# Reading a nanobody interface with a PqqD family protein

The target was an HPr-rel-A system PqqD family protein from Sphingobium, possibly a single domain of it. Its binding site combined a strand and adjoining loops with a largely hydrophobic patch between helices, bordered by acidic side chains.

Target sequence: MERDAIAACALDGMTLLYHRASGQTHMVISPVPEILDALDETRPASPADIHRHMSQRYELGDAAEAVALIGAHLAELAGLGLVRGL

Starting nanobody: QVQLQESGGGLVQAGGSLRLSCAASGTISSLNTRGWYRQAPGKEREFVATIADIGLRKYADSVKGRFTISRDNAKNTVYLQMNSLKPEDTAVYYCAVLQQLSIANNPITVYWGQGTQVTVSS

Co-folded model of the target and the binder:
């Protein structure tokens, strides 16, 4: 799993992502920026691996629920081309 | 549409505790973050705490270690437990929902509650 070259800027609970390869800008909210940061540190990574890594750094909610939602967020990011690989 | 109702504000002495609640109704998207912001007289509204859909919590430095955000998914409610309150915490506290229908296609929408007054006396 690989995050493309993205510049990020945080704005009051929102994060602006600039995707260098496409020239596109995305405004996102938590936990998307934190998931992307975890991908840089844990690739290749499953949703469970990403959750484990994030849990070392952040307080998270119910583990099974969080892993499922991380998976859903990764699927959307993959559909946008912001992450890739299996 | 999301409607938010805060409760739990009031007057408390310094060192005391309060618990704010924010009940949400209406349709909330899969990508959402709930939070608390506050505005003291003559100041701009400032970030206090947020909790993401995966339960990831963030806090302003001024409240870290004293305030705890939590959520109850069954009641669609977010809470702010405020401990060791200081006169500087006096403000109107606003509940917020930040949501996005999908990353690709939608702006972030912010819904606000009407606010609840917290007054901390010395």
């Amino acid at each position: 799993m690989e995050r493309d070259a993205i510049a990020a800027c945080a704005l009051d609970g929102m994060t602006l992502l600039y995707h260098r390869a496409s020239g596109q800008t995305h405004m996102v909210i938590s936990p998307v920026p934190e998931i992307l940061d975890a991908l840089d540190e844990t690739r290749p990574a499953s949703p469970a691996d990403i959750h484990r890594h994030m849990s070392q750094r952040y307080e998270l909610g119910d583990a099974a629920e969080a892993v499922a939602l991380i998976g859903a967020h990764l699927a959307e990011l993959a559909g946008l081309g912001l992450v890739r690989g299996l | 549409q999301v409607q938010l109702q805060e409760s739990g504000g009031g007057l408390v002495q310094a060192g005391g505790s309060l618990r704010l609640s924010c009940a949400a109704s209406g349709t909330i998207s899969s990508l959402n973050t709930r939070g608390w912001y506050r505005q003291a007289p003559g100041k701009e509204r400032e970030f206090v705490a947020t909790i993401a859909d995966i339960g990831l919590r963030k806090y302003a430095d001024s409240v870290k270690g004293r305030f705890t955000i939590s959520r109850d998914n069954a009641k669609n409610t977010v809470y702010l437990q405020m401990n060791s309150l200081k006169p500087e915490d006096t403000a109107v506290y606003y509940c917020a929902v930040l949501q996005q229908l999908s990353i690709a296609n939608n702006p972030i929408t912010v819904y606000w509650g009407q606010g609840t007054q917290v007054t901390v006396s010395s």

Nothing was measured in a lab: structures and outcomes alike were computed. Numbering runs sequentially along each chain, not by an antibody scheme, and residues belong to the binder unless labelled as the target's. Each design was built on the running best, initially the starting nanobody.

## CDR2 and its partner loops

The first design combined Ser30Ala, at a CDR1 position with no lasting contact, and Leu56Arg, where leucine lay against target Glu34, Tyr58 and Leu60. The pair likely disfavored complex formation. No reliable pose emerged, though arginine may have been a poor substitute on this partly nonpolar surface.

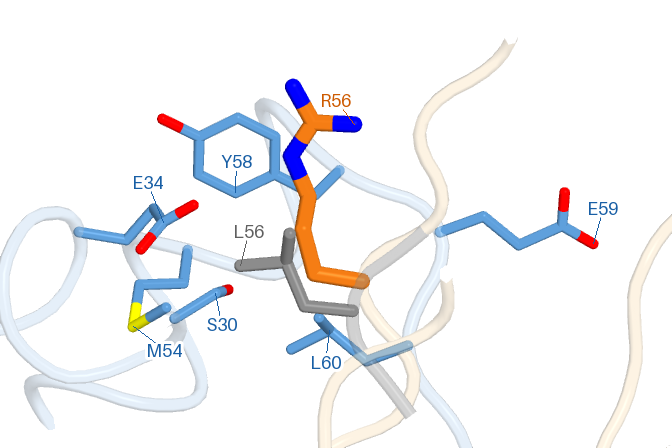
Leu56Arg near target Glu34, Tyr58 and Leu60, with the old side chain gray, the new one orange and target residues blue. Each close-up shows one of several predicted models, with close polar atoms joined by dashes; the discussion ignores those that don't recur across predictions.

Ala52Glu replaced a small residue against target Ser30 and Pro31, while Ile108Tyr replaced a CDR3 residue resting on target Met14, Met27, Val28 and Ile29. The binder bearing both was predicted to engage less tightly than the running best. Its placement was uncertain, and either larger side chain could have crowded a close fit.

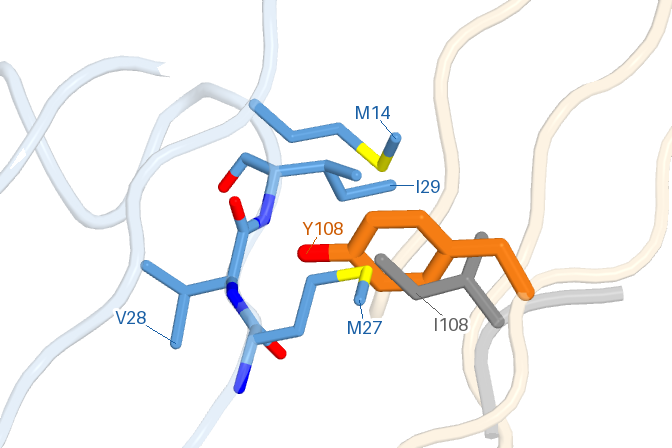
Ile108Tyr beside target Met14, Met27, Val28 and Ile29.

Next came Ile54Thr and Gly55Leu. Ile54 nestled among target Pro31, Leu60, Ala66, Leu69 and Ile70, its backbone hydrogen-bonded to target Gly61; Gly55 only grazed target residues 59 to 61. The modelled grip loosened, leaving no dependable pose. Threonine may have underfilled the hydrophobic pocket, or leucine strained the loop.

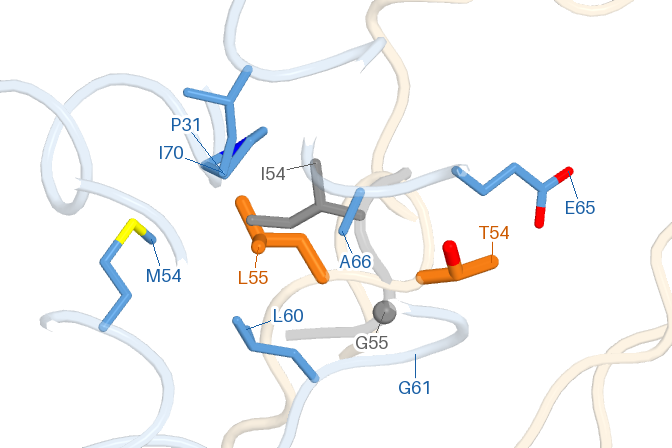
Ile54Thr and Gly55Leu laid onto the earlier pose, near target Pro31, Leu60, Gly61 and Ile70.

Ile54Ser changed the same pocket residue, and Leu56Phe the leucine against target Tyr58 and Leu60. Checked in silico, this looked like a large downgrade. No pose could be trusted, but small, polar serine would plausibly leave the pocket empty.

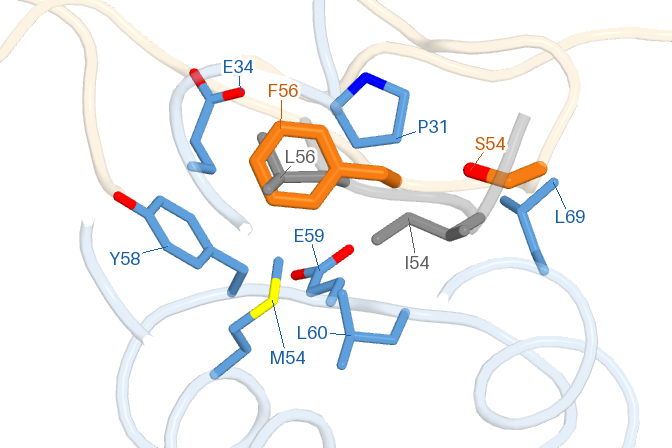
Ile54Ser and Leu56Phe near target Pro31, Tyr58, Leu60 and Leu69.

Leu56Val shortened that leucine, while Leu98Gly removed a CDR3 side chain touching target Gly13 and Ile29. Together they likely disfavored complex formation. The pose was again unresolved; both mutations removed nonpolar surface, which may have been the cost.

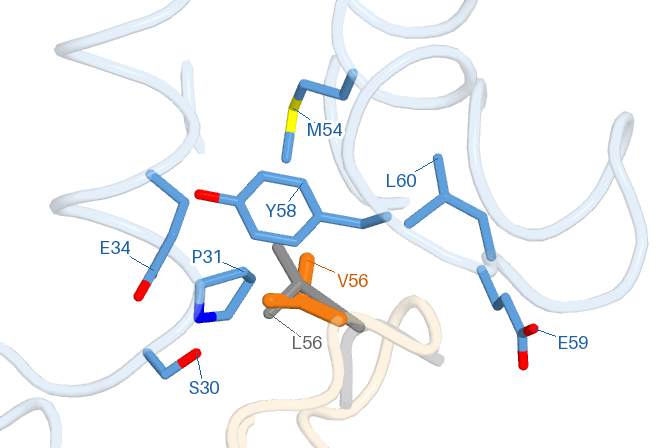
Leu56Val near target Glu34, Tyr58 and Leu60.

Asp53Ser was paired with Gly55Asp at the lightly touching glycine. Asp53 had lain on target Pro31 and Leu69 and hydrogen-bonded to target His73. This binder was predicted to engage less tightly than the running best. Asp55 met target Gly61, but Ser53 hardly reached its former partners, suggesting it was too short.

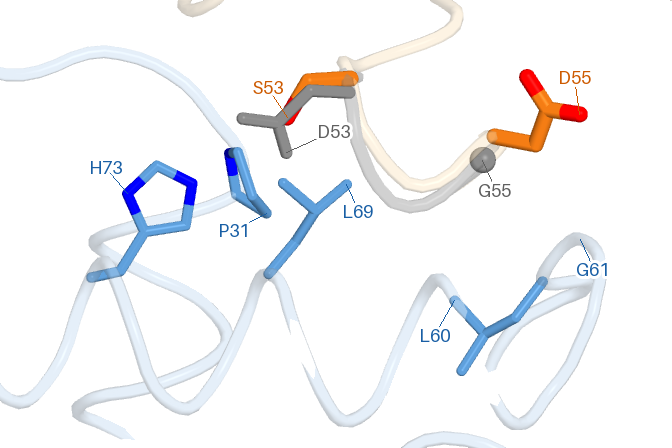
Asp53Ser and Gly55Asp near target Pro31, Gly61, Leu69 and His73.

## Around the target's Ser30 and Glu34

Thr33Val removed a hydrogen bond to the backbone of target Ser30, and Val110Leu changed a position with no regular contact. The modelled grip neither tightened nor loosened, and the design was set aside. Val33 packed against target Ile29 and Ser30, perhaps offsetting the lost bond, while Leu110 stayed clear.

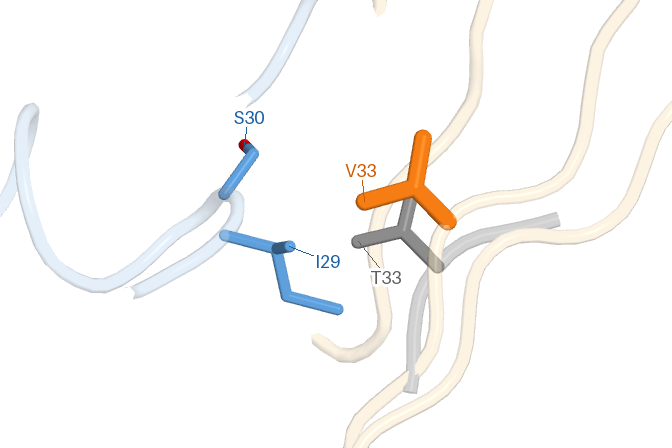
Thr33Val beside target Ile29 and Ser30.

Lys58Arg altered a salt-bridge partner of target Glu34, and Leu98Arg replaced the leucine on target Gly13 and Ile29. In silico this looked like an upgrade, and it became the running best. Arg58 kept the bridge and hydrogen-bonded to target Tyr58; Arg98 bonded to both the side chain and backbone of target Asp12. Although Arg57 lost its bridge to target Glu59 and Thr33 traded its hydrogen bond for packing, the arginines probably suited the acidic rim.

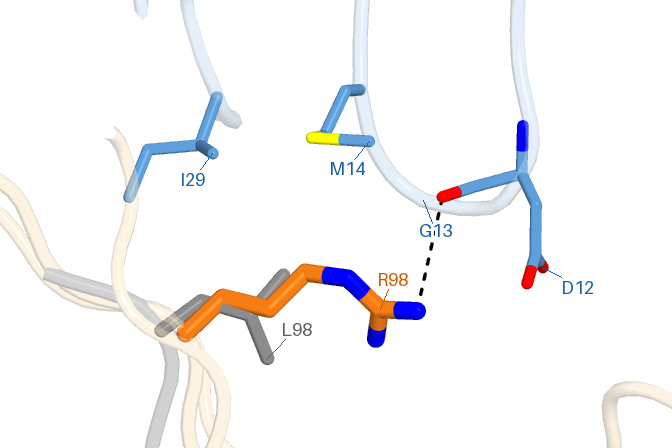
Leu98Arg near target Asp12, Gly13 and Ile29.

Asp53Asn changed the partner of target His73, alongside Leu56Phe at the contact with target Glu34, Tyr58 and Leu60. The combination likely disfavored complex formation. Asn53 preserved the aspartate's contacts, but Phe56 lost target Leu60, and Arg57 regained its salt bridge while losing its backbone bond to target Glu59. The ring may have displaced this stretch of CDR2.

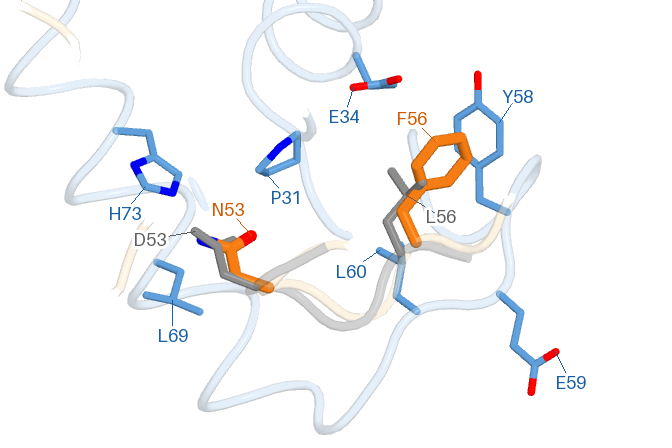
Asp53Asn and Leu56Phe near target Tyr58, Glu59, Leu60 and His73.

Thr33Val, where threonine now lay on target Ile29 and Ser30, was combined with Ile54Trp in the hydrophobic pocket. The binder was predicted to engage less tightly than the running best. Val33 kept its neighbors. Trp54 reached target Met54 but lost the backbone bond to target Gly61, and Ala52 and Asp53 lost packing, suggesting that the ring was too bulky.

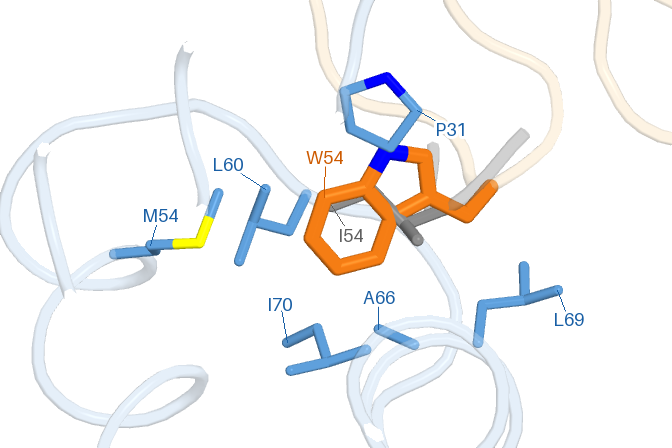
Ile54Trp among target Pro31, Met54, Leu60, Ala66, Leu69 and Ile70.

Thr33Val, at the same contact, was then paired with Pro107Arg, whose proline had no lasting target partner. The modelled grip tightened, and both mutations were carried forward. Val33 packed as threonine had and Arg107 found no steady partner, but Asn106 gained a hydrogen bond to the backbone of target Met27. Replacing proline may have let CDR3 settle against the strand, though neither mutation was tested alone.

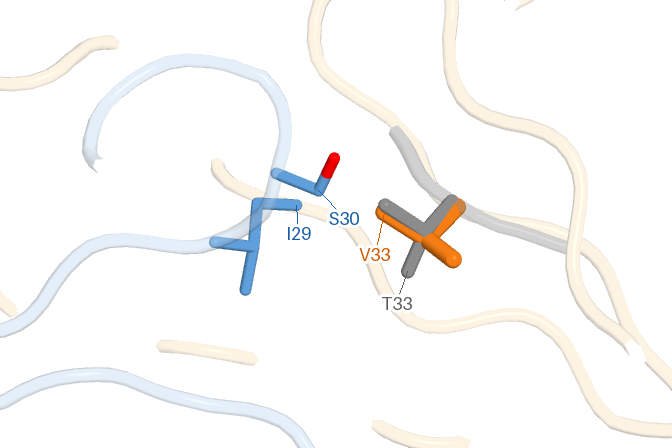
Thr33Val against target Ile29 and Ser30.

## The target's strand and neighboring helix

Gly55Leu revisited the grazing glycine, while Asn106Thr replaced a residue that touched target His26 and hydrogen-bonded to the backbone of target Thr25 and Met27. The computed result looked like a large downgrade. Leu55 touched target Gly61, but Thr106 scarcely met the strand. Losing the amide's bonds probably hurt, as losing glycine's flexibility may have.

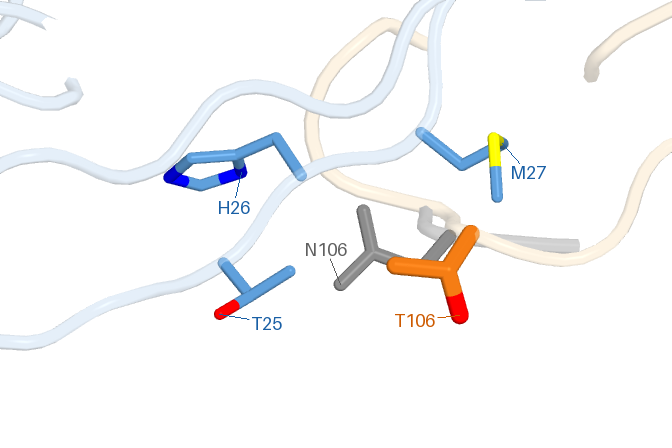
Asn106Thr beside target Thr25, His26 and Met27.

Ile103Thr accompanied Asn106Ala at that strand contact. Ile103 had packed among target Val32, His73, Glu76, Leu77 and Leu80. These mutations likely disfavored complex formation. Thr103 gained a hydrogen bond to target His73 but lost target Val32 and Leu80, and Ala106 made no strand bonds. One new polar contact apparently could not repay both losses.

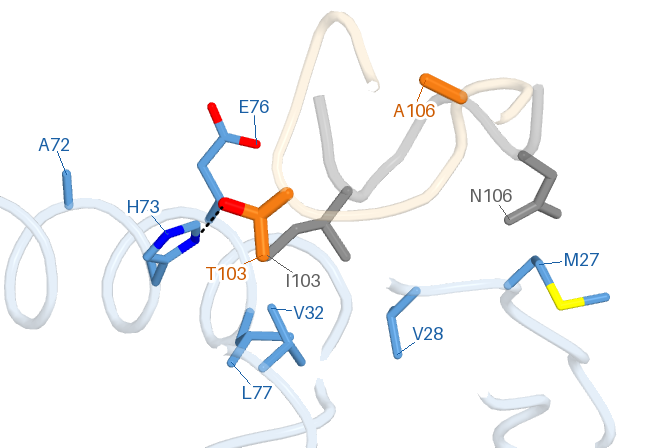
Ile103Thr and Asn106Ala near target Met27, Val32, His73, Glu76 and Leu77.

Gly55Asn and Ser102Val changed two marginal contacts, the serine only brushing target Glu76. This binder was predicted to engage far less tightly than the running best. Asn55 met target Leu60 and Val102 met target His26, Val28 and Leu80, but the pose shifted, pulling Val33 and Ala52 off target Ser30. The new packing seemingly came at the expense of the established fit.

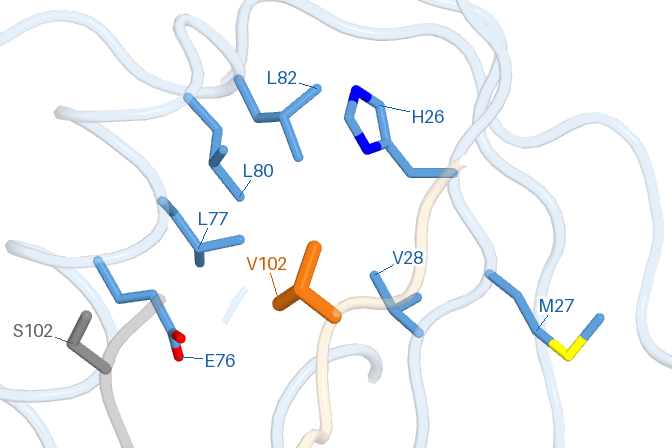
Ser102Val near target His26, Val28 and Leu80, with the old binder laid onto the new pose.

## The edges of the interface

Ser29Pro changed a CDR1 residue without steady contact, and Asp53Asn the residue against target Pro31, Leu69 and His73. The modelled grip tightened, making this the running best. Pro29 stayed off the target and Asn53 kept the same partners, so the contacts did not explain the gain. A stiffer CDR1 or one less negative charge may have helped.

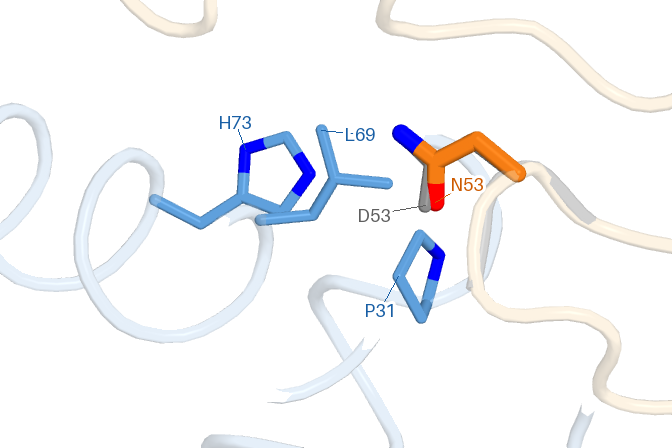
Asp53Asn beside target Pro31, Leu69 and His73.

Gln99Glu and Leu101Glu altered CDR3 residues that, respectively, skimmed target Ile29 and had no regular partner. In silico this looked like a wash, and neither was kept. The glutamates remained just as peripheral, probably explaining why their charge was tolerated.

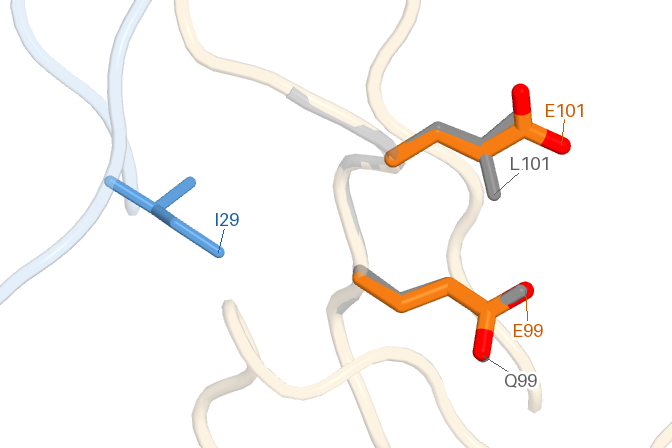
Gln99Glu and Leu101Glu, shown with target Ile29.

Gln99Glu, again beside target Ile29, was joined by Asn106Gln at the residue bonding to the strand. The pair likely left complex formation unaffected, and the running best stood. Gln106 kept the bonds to target Thr25 and Met27, suggesting that the amide mattered more than its exact reach.

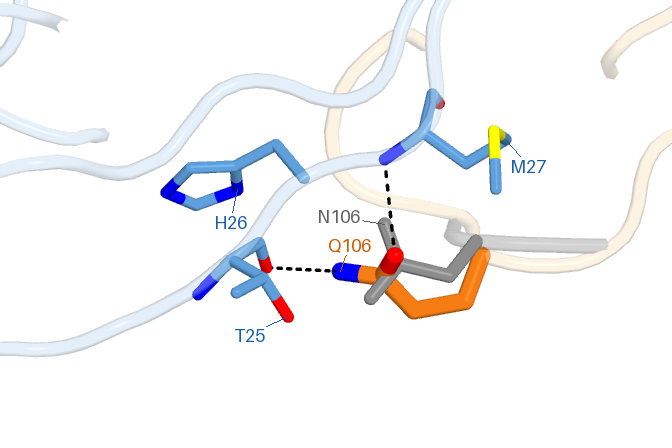
Asn106Gln beside target Thr25, His26 and Met27.

## What the target wants

The best design carried Ser29Pro, Thr33Val, Asp53Asn, Lys58Arg, Leu98Arg and Pro107Arg. It was predicted to bind far better than the start, with a confidently modelled interface.

Final nanobody: QVQLQESGGGLVQAGGSLRLSCAASGTIPSLNVRGWYRQAPGKEREFVATIANIGLRRYADSVKGRFTISRDNAKNTVYLQMNSLKPEDTAVYYCAVRQQLSIANNRITVYWGQGTQVTVSS

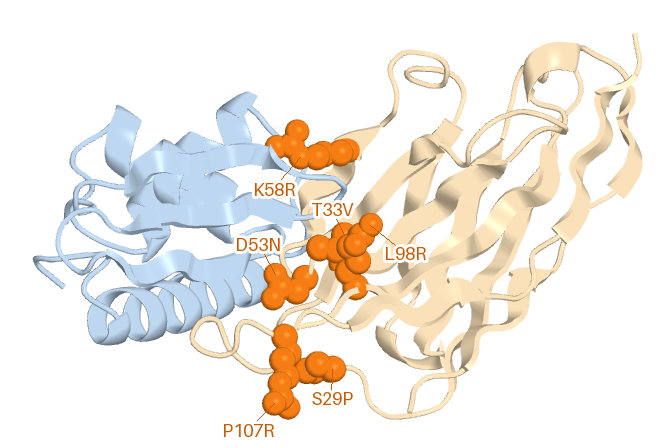
The final complex, with the target pale blue, the binder pale orange and side chains that differ from the start as orange spheres.

Because mutations came in pairs, lessons about single positions remain inferences. The predictions favor medium-sized aliphatic anchors: Ile54 in the pocket by target Leu60 and Ile70, Leu56 against target Tyr58, Ile103 by target Leu77 and Leu80, and Ile108 on target Met14 and the strand. They also favor a side chain at 53 that reaches target His73 and an amide at 106 for the strand's backbone. Arginines at 58 and 98 suited the acidic rim, although only the bridge to target Glu34 persisted in the final model.

Positions 99, 101 and 110 appeared tolerant. The predictions argue against shrinking the anchors or making them polar, placing aromatic rings at 54, 56 or 108, replacing Gly55, and adding bulk that shifts the pose.